# A helical minibinder on a MarR-type protein

The surface covered by the binder lay mostly along one helix of the target, an HTH marR-type domain-containing protein from Micrococcales. That helix presented charged side chains at one end, a largely hydrophobic patch in the middle and a polar stretch at the other end, near a group of arginines. The binder, 64 residues long, set two helices against it.

Target sequence: MSTMTSDRAGAAADGAEGPRWLSPEERDAWLCLSAIMFQLPGQLENQLQRDSGLGFVEYMVLAMLSEAPEQRLSMSDLSAQTSTRLARLSRVVKRLEEQGFVRRSTSTVDRRVTLCHLLPVGREVLEAAAPGHVEQVRRSVFNHLTRRQVTQLAGIGEALLGGKPSAVINAQLERGQHPRLGEACPGGDAER

Starting binder sequence: MTKNEKKDAFYERLRKIVLEFMPNFRKKGKQGGDEEYAAEQVALMEGFLEELIALHQAEKEAAQ

The predicted pose of the binder on its target:
Amino acid sequence: MSTMTSDRAGAAADGAEGPRWLSPEERDAWLCLSAIMFQLPGQLENQLQRDSGLGFVEYMVLAMLSEAPEQRLSMSDLSAQTSTRLARLSRVVKRLEEQGFVRRSTSTVDRRVTLCHLLPVGREVLEAAAPGHVEQVRRSVFNHLTRRQVTQLAGIGEALLGGKPSAVINAQLERGQHPRLGEACPGGDAER
Amino acid sequence: MTKNEKKDAFYERLRKIVLEFMPNFRKKGKQGGDEEYAAEQVALMEGFLEELIALHQAEKEAAQ
């Protein structure tokens, strides 16, 4: 059954109502959110691929490693921090290894743990890619918003994530690397 | 614009977004090397597109 509404508001018998469909306002919001879930990843992928030859998850892996102590993380930590299932992450990391950007090793403390390490070339690639990616984030999201809407978006995001950003967003906020908290205040006012 | 024209424009805009970005996912073999993931995303986009078309048609019929 689709989660999108039909217009059945007001057709209730007492307590015998079927599934509670979305209201027209909830439906419109859900349709917009759904389309954004396709648009934004597509825009980010296109920009990274065009400018840097990277996929979005590849970029996130390099970024997470660069911020990690000793520029390394376990594969399970990377999976959590990139919100990417381990099977997919392994394929991404294998590809990054083939390019010389990272390497994997077995932990000497716990042989069931695989560590992923950022290599110097991988760091150089990330540093070259980051400014253009931040500009794309502004172009895709923040150039369309007022300052108030940026604040509202953060609040909506927190509500949907259960009150806290993901581990990825938390780590970036703690280090000041989150795009929302970049050098320039995200200006939602009409400088576009 | 009338309410009907605004509804038509709304649905057209959403369909255009899906149609614009679906090919990107079809071409994803190089990025992370995960063709299965890309196929899953395309299937979700196709399902969403079908739903947009059906909802738009239902809105038109209800307005008649």
């Amino acid at each position: 059954m689709s989660t999108m509404t039909s217009d059945r508001a007001g057709a209730a018998a007492d307590g015998a109502e079927g599934p509670r469909w979305l209201s027209p306002e909830e439906r419109d919001a859900w349709l917009c959110l759904s389309a954004i879930m396709f648009q934004l990843p597509g825009q980010l992928e296109n920009q990274l691929q065009r400018d840097s030859g990277l996929g979005f998850v590849e970029y996130m892996v390099l970024a997470m490693l660069s911020e990690a102590p000793e520029q390394r993380l376990s594969m399970s930590d990377l999976s959590a921090q990139t919100s990417t299932r381990l099977a997919r992450l392994s394929r991404v990391v294998k590809r990054l290894e083939e390019q010389g950007f990272v390497r994997r090793s077995t932990s000497t403390v716990d042989r069931r743990v695989t560590l992923c390490h950022l290599l110097p070339v991988g760091r150089e690639v990330l540093e070259a890619a980051a400014p253009g990616h931040v500009e794309q984030v502004r172009r895709s999201v923040f150039n369309h918003l007022t300052r108030r809407q940026v604040t509202q978006l953060a609040g909506i995001g927190e509500a949907l994530l259960g009150g806290k950003p993901s581990a990825v967003i938390n780590a970036q906020l703690e280090r000041g690397q989150h795009p929302r908290l970049g050098e320039a205040c995200p200006g939602g006012d009409a400088e576009r | 614009m009338t309410k009907n024209e605004k509804k038509d424009a709304f649905y057209e805009r959403l369909r255009k977004i899906v149609l614009e970005f679906m090919p990107n996912f079809r071409k994803k073999g190089k990025q992370g090397g995960d063709e299965e993931y890309a196929a899953e995303q395309v299937a979700l986009m196709e399902g969403f597109l079908e739903e947009l078309i059906a909802l738009h048609q239902a809105e038109k019929e209800a307005a008649q």

All structures and outcomes described here were computed predictions, and none came from an experiment. Each design was compared with the parent sequence, meaning the best one available at that point.

## The polar stretch and the nearby arginines

The first design carried p.Gly32Asn, at the end of the binder's first helix, where the glycine only grazed target Arg95. Adding this substitution was predicted to weaken binding, and it was set aside. The variant could not be placed reliably on the target. A side chain may have been hard to accommodate here in this sequence, but no contacts were available to confirm it.

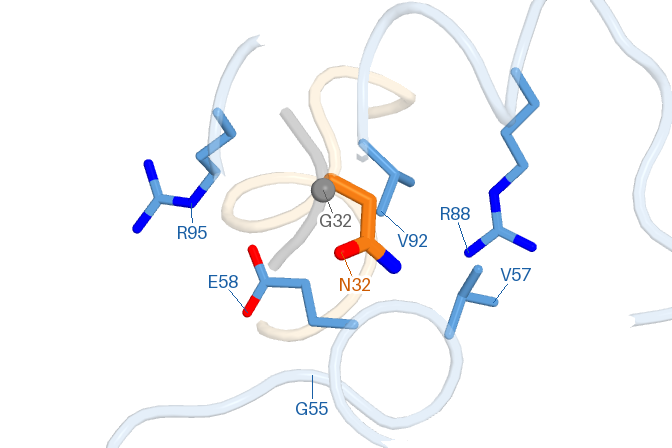
The p.Gly32Asn variant is laid onto the parent's pose near target Arg88, Val92 and Arg95, with the old residue in gray, the new one in orange and target residues in blue. Dashes in these pictures mark polar contacts in a single prediction; the text counts only contacts that most of the models share.

The next design paired p.Gly32Asn with p.Lys7Arg. Binder Lys7, early in the first helix, had no consistent partner, while Gly32 lay at the edge of target Arg95. The computed effect of the pair was to reduce binding, and the parent sequence stood. The binding arrangement was again uncertain, so the contribution of each substitution could not be read from contacts.

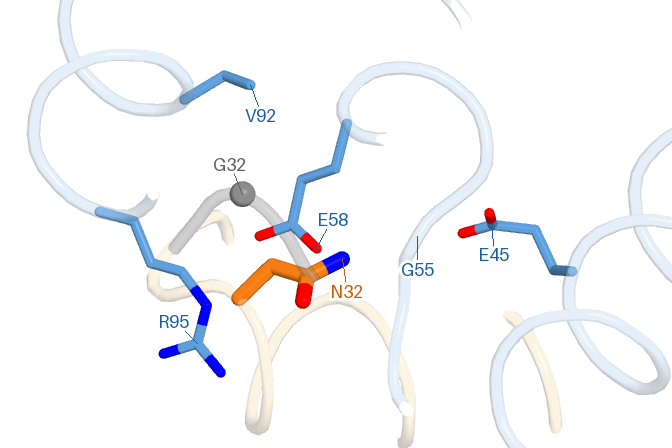
The p.Gly32Asn site of the double variant is overlaid on the parent's pose, near target Glu45, Val92 and Arg95.

The substitution p.Phe21Arg replaced a first-helix ring that rested against target Gln39, Gly42 and Gln43. Relative to the parent sequence, predicted binding deteriorated, and the arginine was not kept. No dependable complex emerged. A long, charged side chain may have fitted poorly so close to the target helix, where none of the ring's former neighbours offered a negative charge.

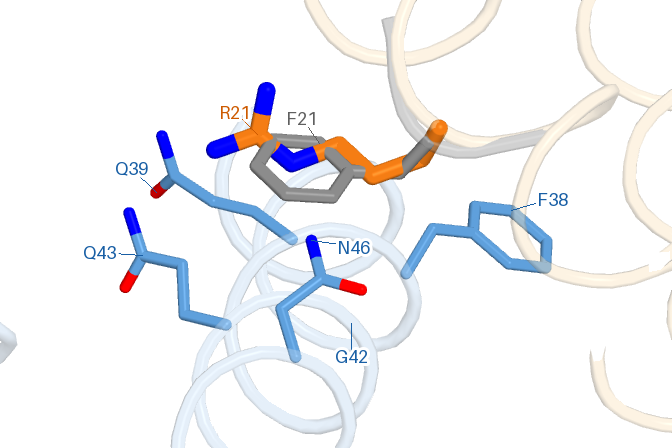
The p.Phe21Arg variant is superimposed on the parent's pose beside target Gln39, Gly42 and Gln43.

With p.Lys30Tyr, an aromatic ring replaced a lysine that sat late in the first helix and made no lasting contact with the target. The variant was modelled as a compromised binder and dropped. Its position on the target was unresolved, and the contacts did not explain the loss.

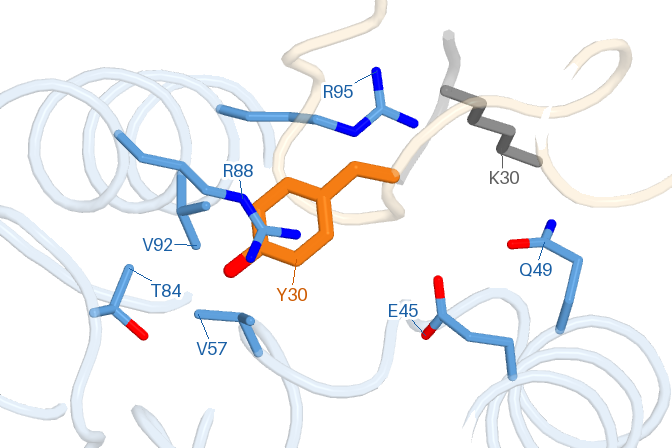
The p.Lys30Tyr variant is laid onto the parent's pose, with target Glu45, Gln49, Arg88 and Arg95 among the residues drawn.

In the binder's second helix, p.Tyr37Phe removed the hydroxyl from a ring lying against target Arg88. This substitution was expected to make binding weaker, so tyrosine stayed. The variant had no well-defined placement. The hydroxyl may have suited the polar, arginine-rich surroundings, although no specific hydrogen bond had been attributed to it.

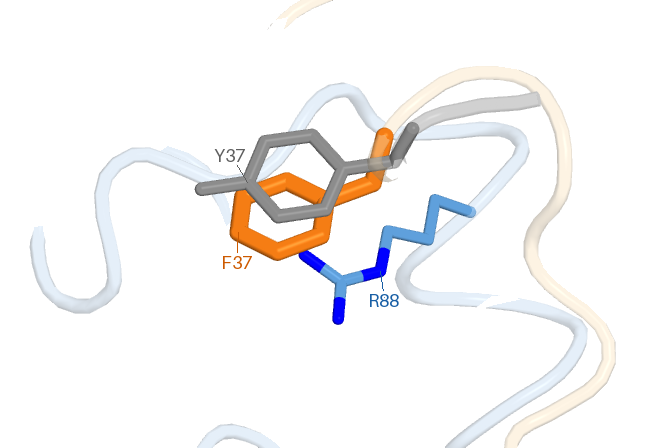
The p.Tyr37Phe substitution is shown beside target Arg88.

## Along the target helix

The substitution p.Ile17Val shortened a first-helix side chain that nestled against target Ala35 and Gln39. Its predicted effect was to reduce binding, and isoleucine was retained. No trustworthy set of new contacts was obtained. Valine reaches less far and is less favourable in a helix, and either property could have contributed.

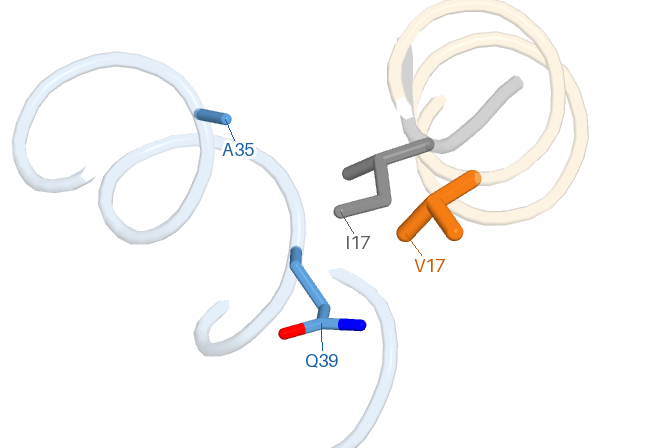
The p.Ile17Val variant is overlaid on the parent's pose next to target Ala35 and Gln39.

One helical turn along, p.Phe21Ser put a small polar residue in place of the ring that touched target Gln39, Gly42 and Gln43. Computed binding improved, and this design became the parent sequence. Ser21 lay against target Phe38, and binder Asn24 came up against target Gly42, although binder Lys28 lost its salt bridge to target Glu45. Since serine outperformed both phenylalanine and arginine, the likely advantage was its size, which may have let the helices settle closer together.

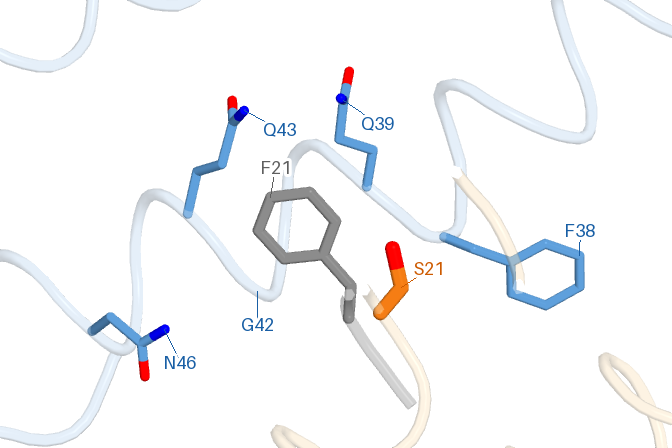
The p.Phe21Ser substitution is shown with target Phe38, Gln39, Gly42, Gln43 and Asn46.

The Ser21 parent then received p.Gly32Asn, at the glycine that lightly touched target Arg95. In the prediction this variant behaved much like its parent, and it was not adopted. Asn32 formed a hydrogen bond to target Glu45 and a backbone hydrogen bond with Arg95, while binder Asn24 lost its contact with target Gly42. The gains and the loss may have cancelled. The contrast with the earlier result suggested that tolerance of asparagine depended on how the rest of the helix sat.

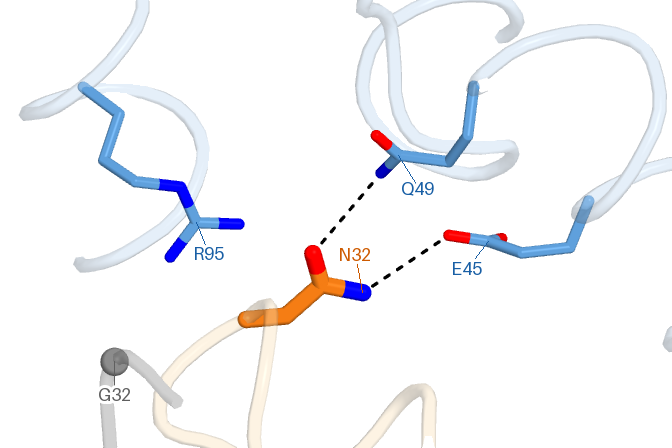
The p.Gly32Asn site is shown with the old binder laid onto the new pose, near target Glu45, Gln49 and Arg95.

## The hydrophobic patch and its charged border

The substitution p.Leu14Tyr enlarged a first-helix residue that fitted against target Leu31 and Cys32. Adding it was predicted to weaken binding, and leucine remained. The variant found no convincing position on the target, possibly because a longer, rigid side chain with a polar tip crowded this nonpolar site.

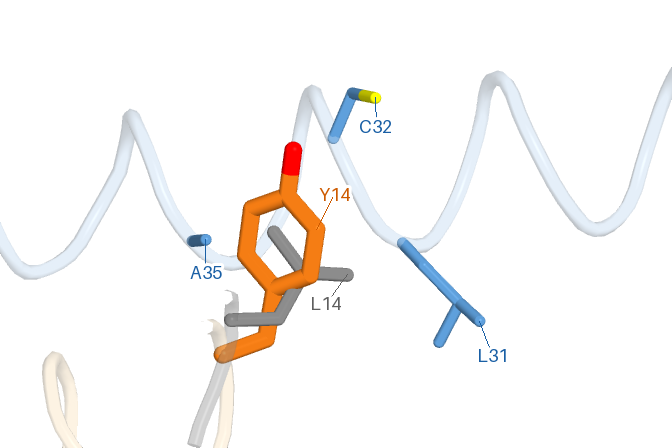
The p.Leu14Tyr substitution is shown with target Leu31, Cys32 and Ala35.

The design carrying p.Lys7Glu reversed the charge of a lysine that, in the Ser21 parent, formed a salt bridge with target Asp28. The modelled effect was reduced binding, and the substitution was discarded. Glu7 had no persistent partner. Loss of the ion pair, perhaps with repulsion between the carboxylates, was the likely cause.

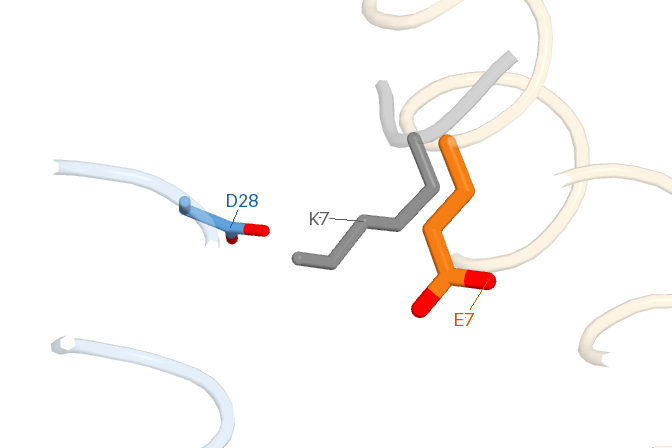
The p.Lys7Glu substitution is shown with target Asp28.

In the second helix, p.Phe48Leu replaced a ring that spanned target Leu31, Ser34, Ala35 and Phe38. Predicted binding deteriorated sharply, and the parent sequence was kept. The complex could no longer be modelled with confidence. Leucine preserved the hydrophobic character, so the size of the loss suggested that this patch needed the breadth and flat shape of the ring.

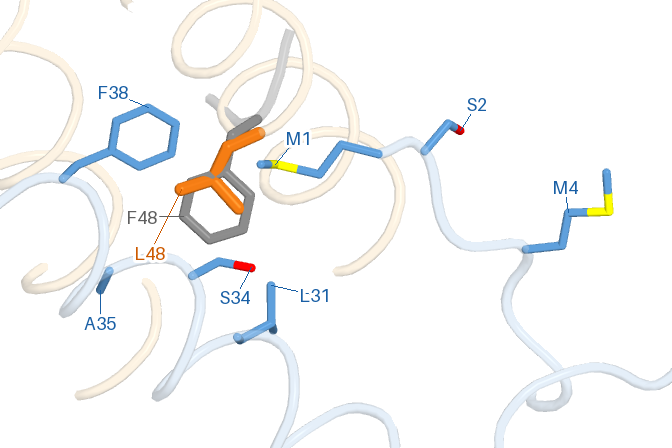
The p.Phe48Leu substitution is shown with target residues including Leu31, Ser34, Ala35 and Phe38.

## Around target Glu45

Another design combined p.Asn24Phe with p.Gly33Ala. Binder Asn24, in the first helix, rested on target Gly42, and binder Gly33, in the loop between the helices, brushed target Arg91. The variant was computed to be about equivalent to the parent sequence, and neither substitution was carried forward. Phe24 covered target Gly42, Glu45 and Asn46, Ala33 just reached target Arg95, and binder Lys28 regained its salt bridge to Glu45. The wider contact brought no evident benefit, perhaps because a nonpolar ring gains little from covering polar groups, but the two substitutions were not tested separately.

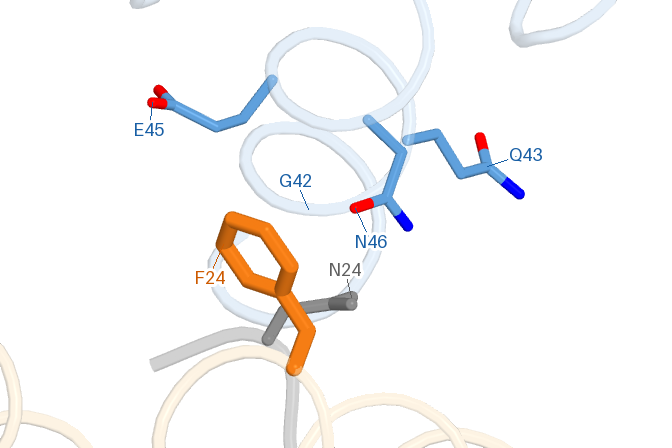
The p.Asn24Phe substitution is shown with target Gly42, Gln43, Glu45 and Asn46.

The substitution p.Lys28Asn put a short amide in place of a first-helix lysine that leaned on target Glu45 and hydrogen-bonded to Asn46. Adding it was predicted to make binding much tighter, and the design became the new parent sequence. Asn28 kept those interactions and added a backbone hydrogen bond with target Gln49. Elsewhere, binder Phe25 came into contact with target Phe38, while binder Asn24 left target Gly42. The compact amide may have allowed a closer fit along the polar stretch, with effects reaching the hydrophobic patch.

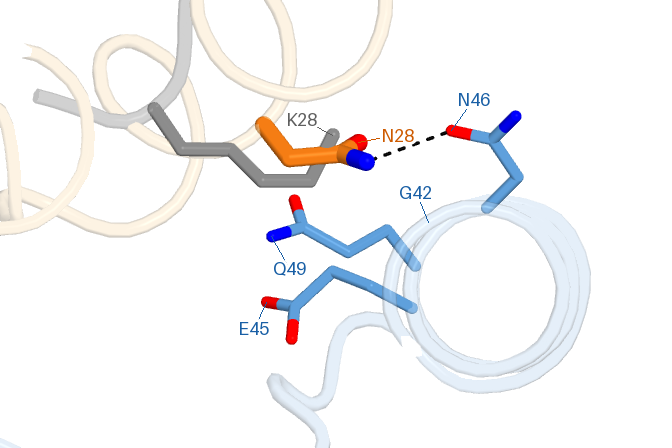
The p.Lys28Asn substitution is shown with target Gly42, Glu45, Asn46 and Gln49.

The pair p.Lys7Arg and p.Gly32Asn was then added to the parent carrying Ser21 and Asn28. Here Lys7 had no stable contact, and Gly32 made a backbone hydrogen bond with target Arg95. The predicted effect was to improve binding, and both substitutions entered the parent sequence. Arg7 formed a salt bridge with target Asp28, although it also approached the like charge of Arg27. Asn32 kept the backbone bond and added hydrogen bonds to target Glu45 and Gln49, while binder Phe10 lost contact with target Leu31. Neither substitution could be credited alone. Because the same pair had been unfavourable in the starting sequence, the changes at binder positions 21 and 28 had probably altered the fit enough for these polar interactions to count.

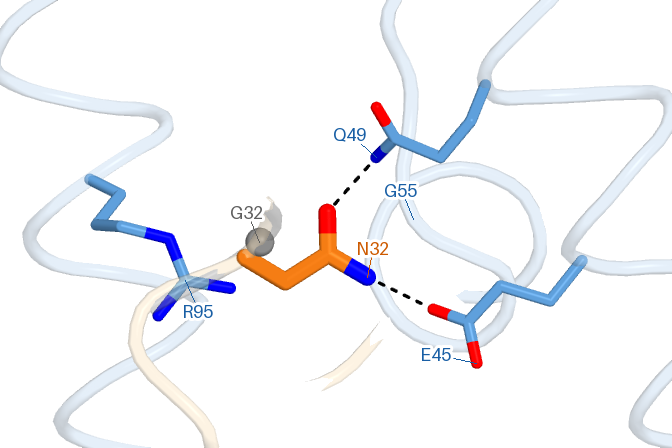
The p.Gly32Asn site of the double variant is shown with target Glu45, Gln49, Gly55 and Arg95.

## The charged edge at target Arg27

Late in the second helix, p.Glu59Asn neutralized a glutamate that formed a salt bridge with target Arg27 but also lay near the negative charge of Asp28. Modelled binding deteriorated, and glutamate was retained. Asn59 made no sustained contact, although binder Phe48 gained one with target Met4. The salt bridge appeared to be worth more than any relief from repulsion.

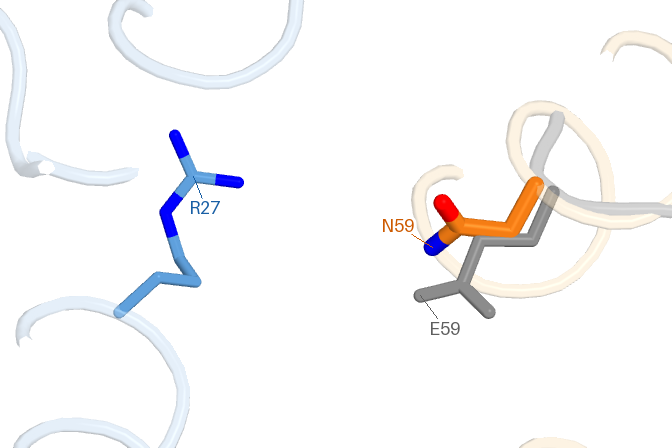
The p.Glu59Asn substitution is shown with target Arg27.

## The interface as a whole

The best design overall carried p.Lys7Arg, p.Phe21Ser, p.Lys28Asn and p.Gly32Asn. It was predicted to bind far better than the starting sequence, and its interface was modelled with confidence.

Final binder sequence: MTKNEKRDAFYERLRKIVLESMPNFRKNGKQNGDEEYAAEQVALMEGFLEELIALHQAEKEAAQ

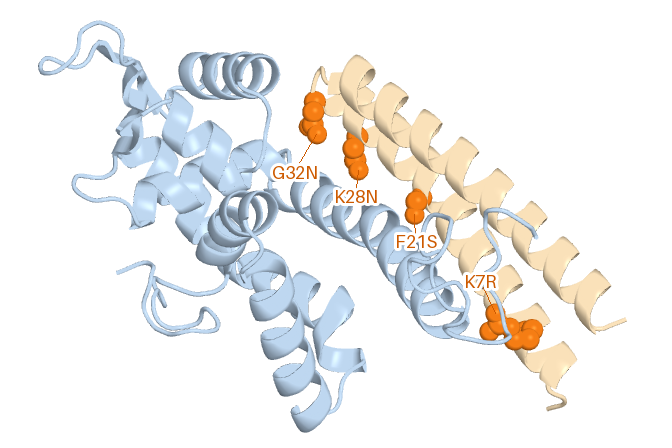
The whole final complex is shown with the target in pale blue, the binder in pale orange and the side chains that differ from the start as orange spheres.

The predictions favoured a closely fitted hydrophobic centre over target Leu31, Ala35 and Phe38. Binder Phe48 was its most sensitive tested position, and it was accompanied by Leu14 and Ile17 and by the untested Phe10, Leu44, Met45, Leu52 and Leu55. Where the first helix ran towards the target's polar stretch, compact polar side chains were preferred, with serine at binder position 21 and asparagine at 28. Asn32, bonded to target Glu45 and Gln49, formed part of an improvement only alongside those residues and Arg7.

Around the rim, the predictions favoured complementary charge, with a basic residue at binder position 7 facing target Asp28 and an acidic one at 59 facing Arg27. Binder Asp34 and Glu40, never varied, paired with target Arg88 and Arg85 respectively, and tyrosine was preferred to phenylalanine at binder position 37. The changes to avoid in the binder, as modelled, were smaller side chains at 17 and especially 48, tyrosine at 14 or 30, bulk at 21, an acid at 7 and loss of the acid at 59.